# Redesigning a nanobody against dihydroneopterin triphosphate 2'-epimerase

The target is bacterial dihydroneopterin triphosphate 2'-epimerase.

Target sequence: MGTIKLKKIRARTIIGCMGIERVEKQDILINLEVKYDSTKASLSDNVEDSLNYKDLEGKVVEFVENSDFHILERLSRAILEFILQDSRIKWSSIEIEKPKALKFCDTVSYSITSDDI

Starting nanobody, numbered sequentially along the chain: QVQLVESGGGSVQAGGSLRLSCAASGSISSFFVLAWFRQAPGKGREGVAVILRGGPVWDAVKGRFTISQDNAKNTLYLQMNSLKPEDTAMYYCAAGKKVRGLFSPPGEDDYDYWGQGTQVTVSS

Computed backbone of the complex, before any changes:
Amino acid sequence: MGTIKLKKIRARTIIGCMGIERVEKQDILINLEVKYDSTKASLSDNVEDSLNYKDLEGKVVEFVENSDFHILERLSRAILEFILQDSRIKWSSIEIEKPKALKFCDTVSYSITSDDI
Amino acid sequence: QVQLVESGGGSVQAGGSLRLSCAASGSISSFFVLAWFRQAPGKGREGVAVILRGGPVWDAVKGRFTISQDNAKNTLYLQMNSLKPEDTAMYYCAAGKKVRGLFSPPGEDDYDYWGQGTQVTVSS
């Protein structure tokens, strides 16, 4: 099993329960890990045997930017449900950060893995 | 305001097939999420299948029903195979411009636009 890590995926979306959060997009950061059987790709050096991480990034950004969830728990779970439709992905972990949400810390985040759903 | 109109319902014997269609008055490609729901007599409305732009993401009946969309024809489809009497229900198409809910199962409150429904009756 190999792991692809997409670190600090930048997206803007509607997220949060407060009135302004329902109408103004916020910047979020998404840390995504996926595990797939990379044995064939690692032996062949053929991109067709690999999981396309550029495609994965694009699908996640499009999903997030076309969503308006209230809480990170639901957004995170929905993203995992979406990406796990690809049967090559055997396990995944997601962390979503709201870096400007709190006054007294750099960021707040929520993390979940495919084991938790 | 977008209108959704279902068609293709009817009566069929168990084991048969039907293909439901949902025509949109506006551009169906403007919706990021599309779904089919159904409501059997005396029951609540439940999700059947969900498609995001570019591909199906969930179905309740595990391969018997296939959701698809044709943006050129401005139409959402539900191909229903191996029909059973318990599939008897009013079938509704639903659409959302944004994703606001989970998929397994979808919630009816997460969709903004609804059709009036088409009846499917499966006899034994």

All structures and binding outcomes here are computed predictions, not experimental measurements.

## V99L, L102I and F103Y

Would you keep the design with V99L, L102I and F103Y, or drop it?

Prediction: Drop it; binding suffers badly. In the binder's CDR3, Val99 nestles against target Phe63, Ser67 and Phe69, Leu102 lies along a target helix, and Phe103 meets target Phe63 and Phe82. With the replacements, no reliable complex emerges. Their chemistry is conservative, so shape may be the problem.

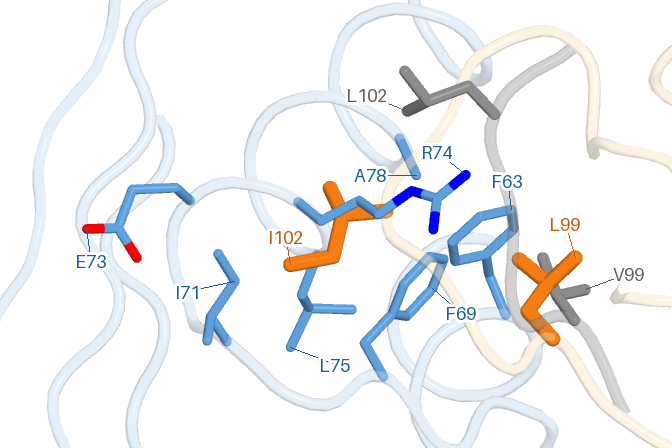
L102I and V99L overlaid on the parent's pose near target Phe63, Phe69 and Arg74, with old side chains gray, new ones orange and target residues blue. The close-ups each come from a single predicted structure, whose polar contacts are dashed; some don't hold up in repeat predictions, and the text doesn't count them.

## L52K and F103Q

Is the design with L52K and F103Q a stronger binder?

Prediction: No, it is far weaker. Binder Leu52, in CDR2, and Phe103 both rest on target Phe63 and Phe82. Polar replacements probably suit this oily patch poorly, and the nanobody's placement becomes uncertain.

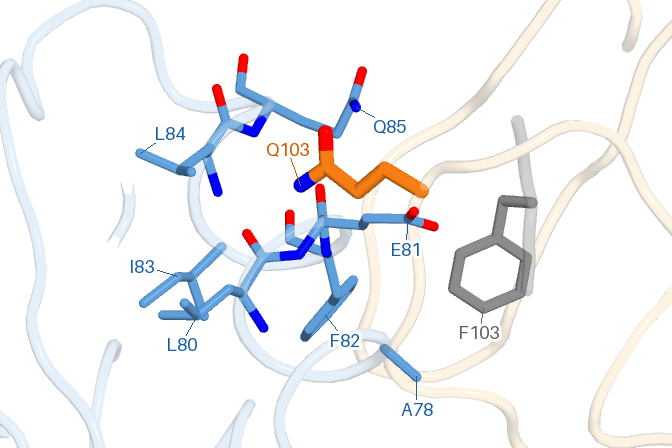
F103Q overlaid on the parent's pose near target Glu81, Phe82 and Gln85.

## G96A and K98R

How would G96A and K98R change engagement with the target?

Prediction: They strengthen it, and this design becomes the parent. In CDR3, binder residue 96 makes no steady target contact before or after. Arg98, like the lysine, lies against target Asn66, Ser67 and Asp68, near the target's similarly charged Lys25. Binder Arg100 loses its salt bridge to target Asp68. These contacts do not explain the gain.

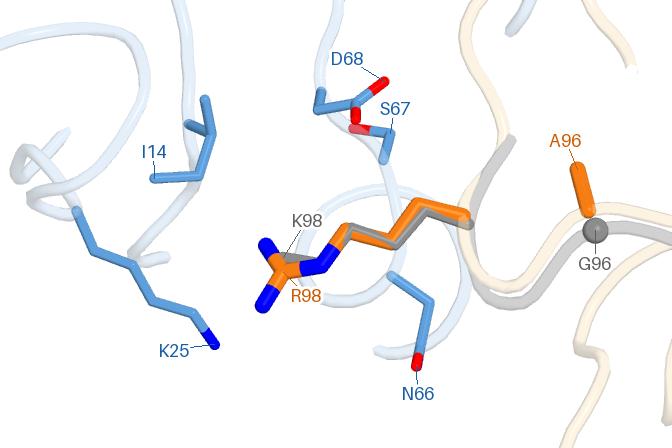
K98R and G96A with target Lys25, Asn66 and Asp68.

## R53K, F103L and P105Q

What is your verdict on R53K, F103L and P105Q: help, hindrance or neither?

Prediction: A help, and all three carry forward. Binder Lys53 only grazes target Glu62, where arginine formed a salt bridge. Leu103 keeps the backbone hydrogen bond to target Glu81 but trades target Phe63 and Phe82 for Gln85. Binder residue 105 still has no steady partner.

Elsewhere, binder Arg100 regains its salt bridge and adds a backbone hydrogen bond to target Arg74, while binder Pro56 takes over from Val57 against target Phe82. No single replacement can claim the credit.

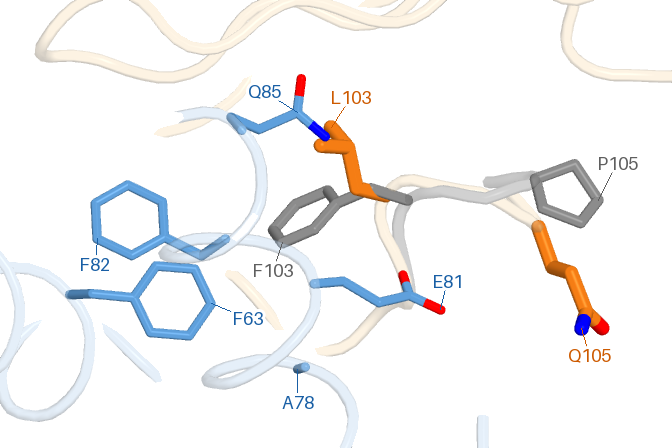
F103L and P105Q with target Phe63, Glu81, Phe82 and Gln85.

## V99F and L103N

How does binding shift, if at all, with V99F and L103N?

Prediction: It shifts sharply downward, leaving no dependable pose. Phenylalanine may be too bulky where binder Val99 fits against target Phe63 and Phe69, while asparagine removes the hydrophobic side chain that Leu103 rests on target Gln85.

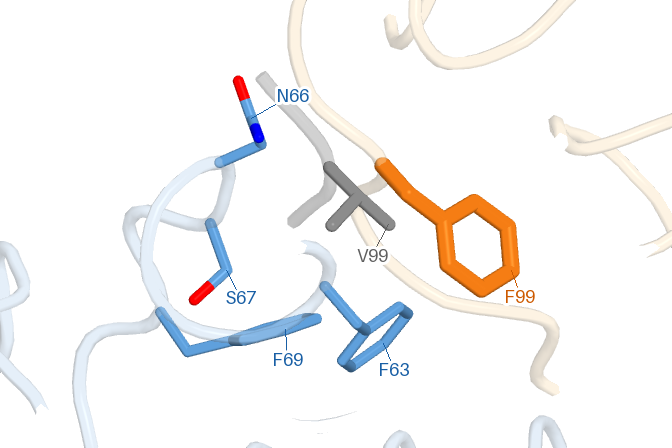
V99F with target Phe63, Asn66, Ser67 and Phe69.

## K53N and R98K

Would you keep K53N and R98K, or drop them?

Prediction: Either way; binding stays about level, so the parent remains. Binder Asn53 gains a hydrogen bond to target Glu62, and Lys98 keeps arginine's packing while no longer sitting near target Lys25. Attractive local changes need not improve the whole design.

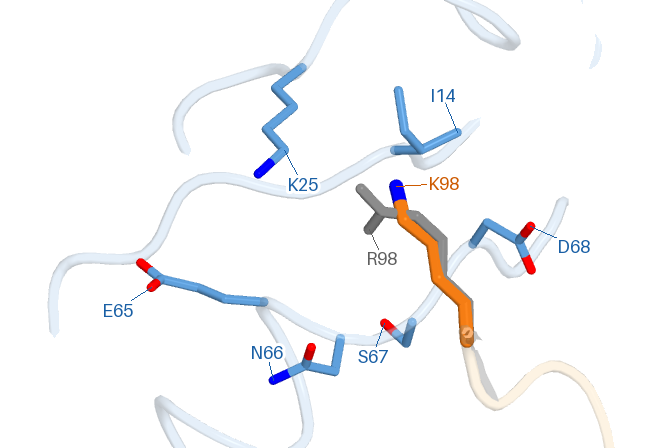
R98K with target Lys25, Asn66 and Asp68.

## V99D, R100K and D110Q

Do V99D, R100K and D110Q make a stronger binder?

Prediction: No, a much weaker one, which cannot be reliably placed. Aspartate brings charge to binder Val99's aromatic surroundings. Lysine may disturb the salt bridge from binder Arg100 to target Asp68, and glutamine removes the charge pairing binder Asp110 with target Arg74. Any of these could contribute.

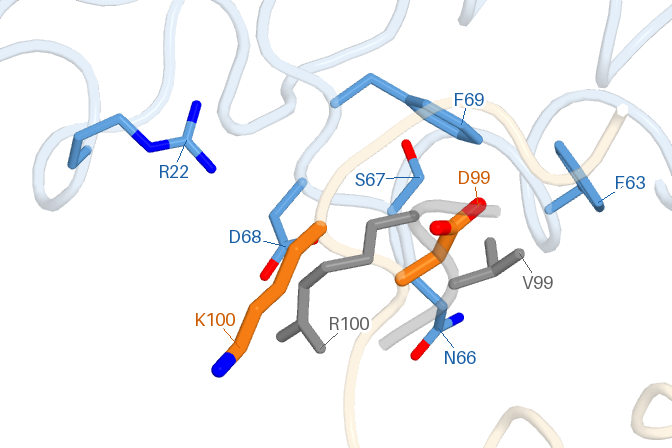
V99D and R100K overlaid on the parent's pose near target Phe63, Asp68 and Phe69.

## F32Y and L34M

What would F32Y and L34M do to engagement?

Prediction: They strengthen it, giving a new parent. In CDR1, binder Tyr32 keeps phenylalanine's contacts with target Glu62, Phe63 and Asn66; its hydroxyl may suit this partly polar surface. Binder residue 34 makes no lasting target contact in either form. Meanwhile, binder Leu103 settles onto target Phe63 and Phe82, and Val57 recovers a backbone hydrogen bond to target Gln85. Either replacement could be responsible.

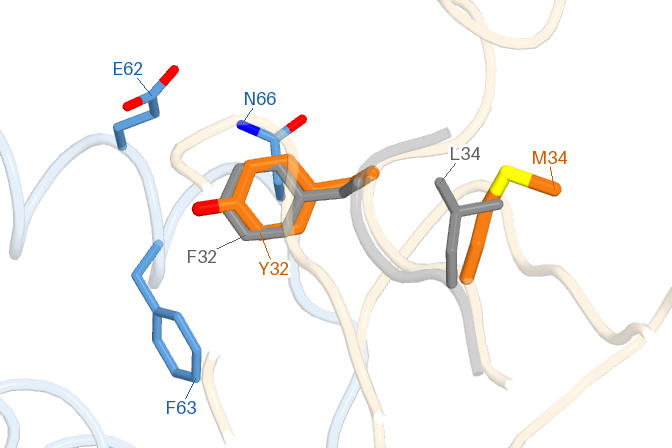
F32Y and L34M with target Glu62, Phe63 and Asn66.

## G101Q and L102Y

Are G101Q and L102Y a help, a hindrance or neither?

Prediction: A serious hindrance, with no convincing bound arrangement. In the parent, Gly101 skims target Phe69, Arg74 and Ala78, and Leu102 packs against target Arg74, Arg77 and Ala78. Enlarging both plausibly crowds the loop against the helix.

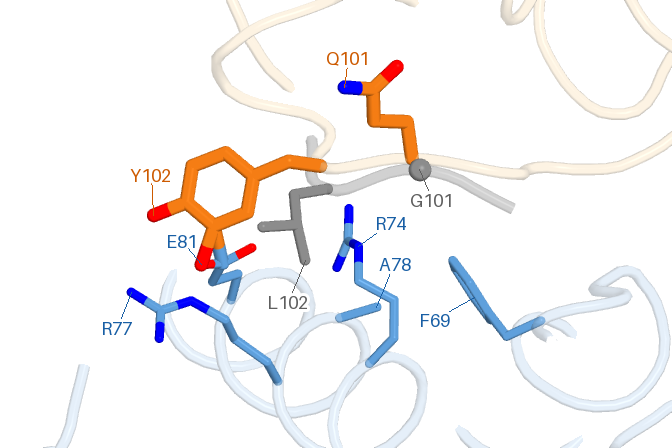
L102Y and G101Q with target Phe69, Arg74 and Ala78.

## R98K, G101A and L102F

Does binding shift with R98K, G101A and L102F?

Prediction: It falls steeply. Binder Lys98 keeps arginine's contacts, Ala101 only brushes the target, and Phe102 adds target Glu81. However, binder Val99 loses target Phe69, and Asp110 loses its salt bridge to target Arg74. Extra bulk may be displacing other parts of CDR3.

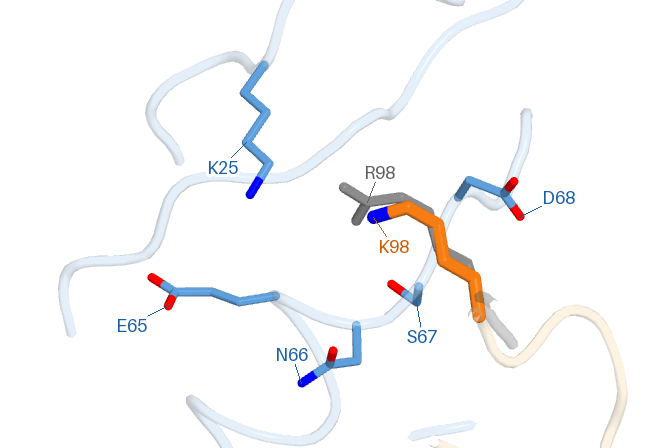
R98K with target Lys25, Asn66 and Asp68.

## L52I and R98K

Should L52I and R98K be kept or dropped?

Prediction: Drop them; binding suffers. Both positions retain their partners, but binder Leu103 leaves target Phe63 and Phe82, and Val57 loses its hydrogen bond to target Gln85. Since R98K also appears in a neutral design, isoleucine's different branching is the likelier cause, though it is not tested alone.

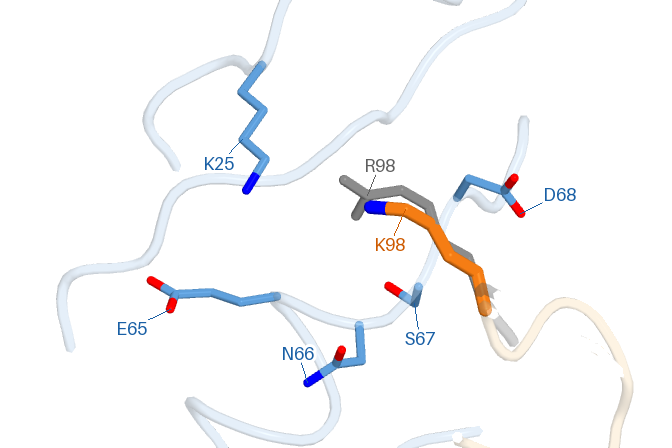
R98K with target Lys25, Ser67 and Asp68.

## R98H and R100Y

Is the binder stronger with R98H and R100Y?

Prediction: No, far weaker, and its pose is unresolved. The parent's Arg98 and Arg100 both touch target Asp68, with Arg100 forming a salt bridge. Tyrosine and mostly neutral histidine probably complement this acidic site poorly.

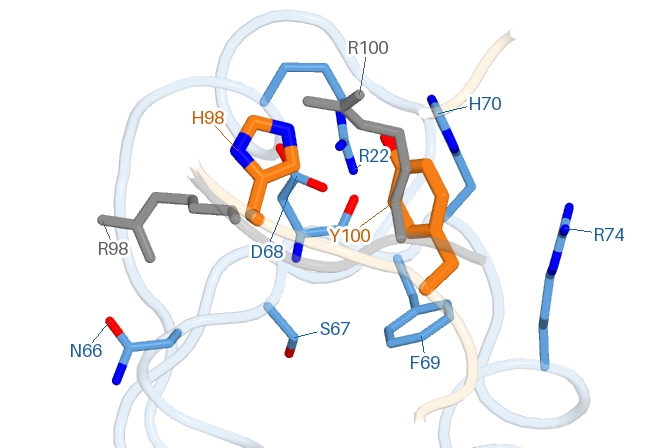
R100Y and R98H overlaid on the parent's pose near target Asn66, Asp68 and Phe69.

## Y32L and L52I

How would Y32L and L52I alter engagement?

Prediction: They weaken it greatly. Of their former target partners, binder Leu32 retains only Asn66 and Ile52 only Phe82. Both lose target Phe63, as does binder Leu103, suggesting that covering this ring matters.

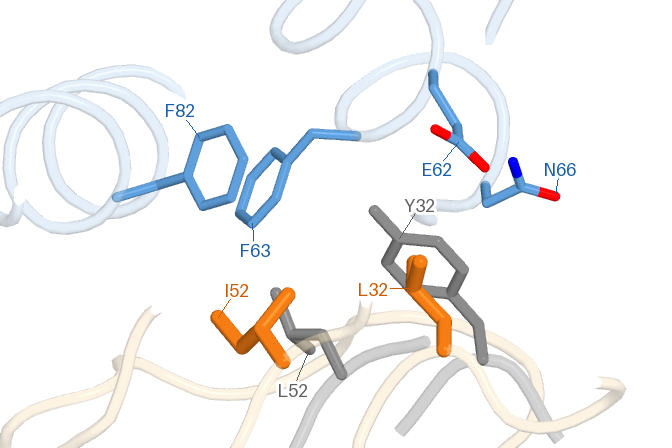
Y32L and L52I with target Glu62, Phe63, Asn66 and Phe82.

## L52G and D110R

Would you call L52G and D110R a help, a hindrance or neither?

Prediction: A major hindrance, with no trustworthy placement. Glycine removes binder Leu52's side chain from target Phe63 and Phe82. Replacing binder Asp110 with arginine probably turns attraction to target Arg74 into repulsion.

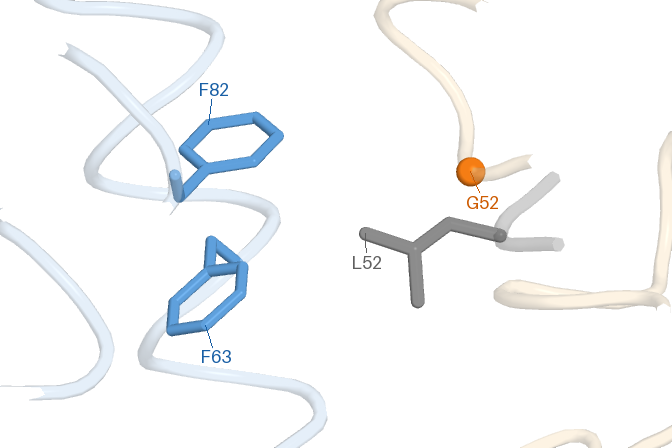
L52G with target Phe63 and Phe82.

## Y32H and L102F

Which way, if any, do Y32H and L102F move binding?

Prediction: Far downward. Binder His32 keeps target Glu62 and Asn66, but both it and binder Leu52 lose target Phe63. Phe102 again reaches target Glu81, which apparently cannot compensate.

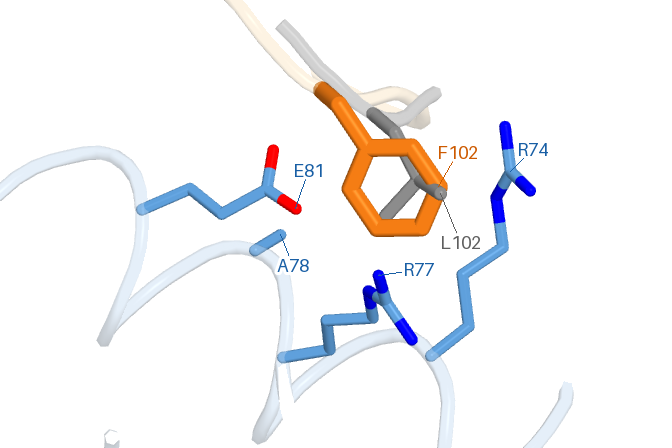
L102F with target Arg74, Arg77, Ala78 and Glu81.

## Y32W and L102I

Would you keep or drop Y32W and L102I?

Prediction: Drop them; binding suffers severely. Despite its larger ring system, binder Trp32 loses target Phe63. Ile102 adds contact with target Glu81, but binder Leu103 and Ser104 lose their backbone hydrogen bonds to it. Fit seems to matter more than side-chain class.

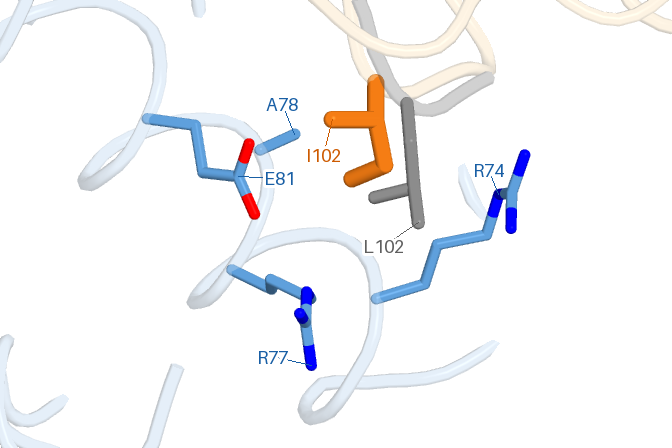
L102I with target Arg74, Arg77, Ala78 and Glu81.

## What this target wants from a binder

The best design carries F32Y, L34M, R53K, G96A, K98R, F103L and P105Q. Its interface is confidently modelled, and it is predicted to bind far better than the start.

Its sequence: QVQLVESGGGSVQAGGSLRLSCAASGSISSFYVMAWFRQAPGKGREGVAVILKGGPVWDAVKGRFTISQDNAKNTLYLQMNSLKPEDTAMYYCAAAKRVRGLLSQPGEDDYDYWGQGTQVTVSS

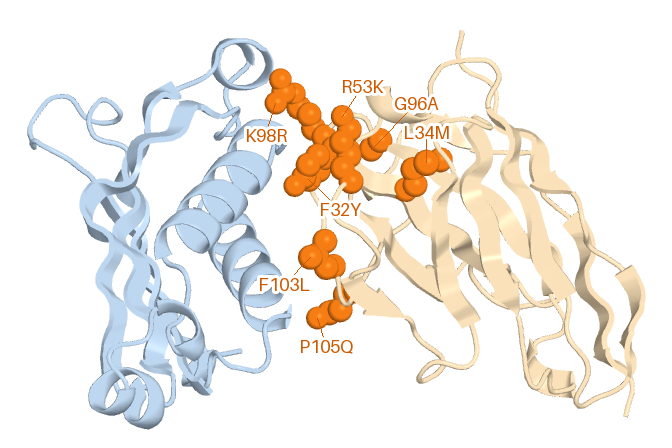
The whole final complex, with the target pale blue, the binder pale orange and side chains that differ from the start as orange spheres.

The predictions favor snug hydrophobic cover for target Phe63, Phe69 and Phe82, supplied by binder Tyr32, Leu52, Val99 and Leu103. Along the target helix, they favor the binder's small Gly101 beside Leu102.

Around this core, they favor salt bridges from binder Arg100 to target Asp68 and from binder Asp110 to target Arg74. Backbone hydrogen bonds join binder Val99 to target Asn66 and Asp68, and binder Leu103 and Ser104 to target Glu81. Binder positions 53 and 98 appear more tolerant.

Because the replacements come in groups, individual rules remain inferences. In the binder, the predictions argue against polar residues at 52, 99 and 103, extra bulk at 99, 101 and 102, isoleucine at 52 or 102, losing the charges at 100 and 110, and replacements at 32 that uncover target Phe63.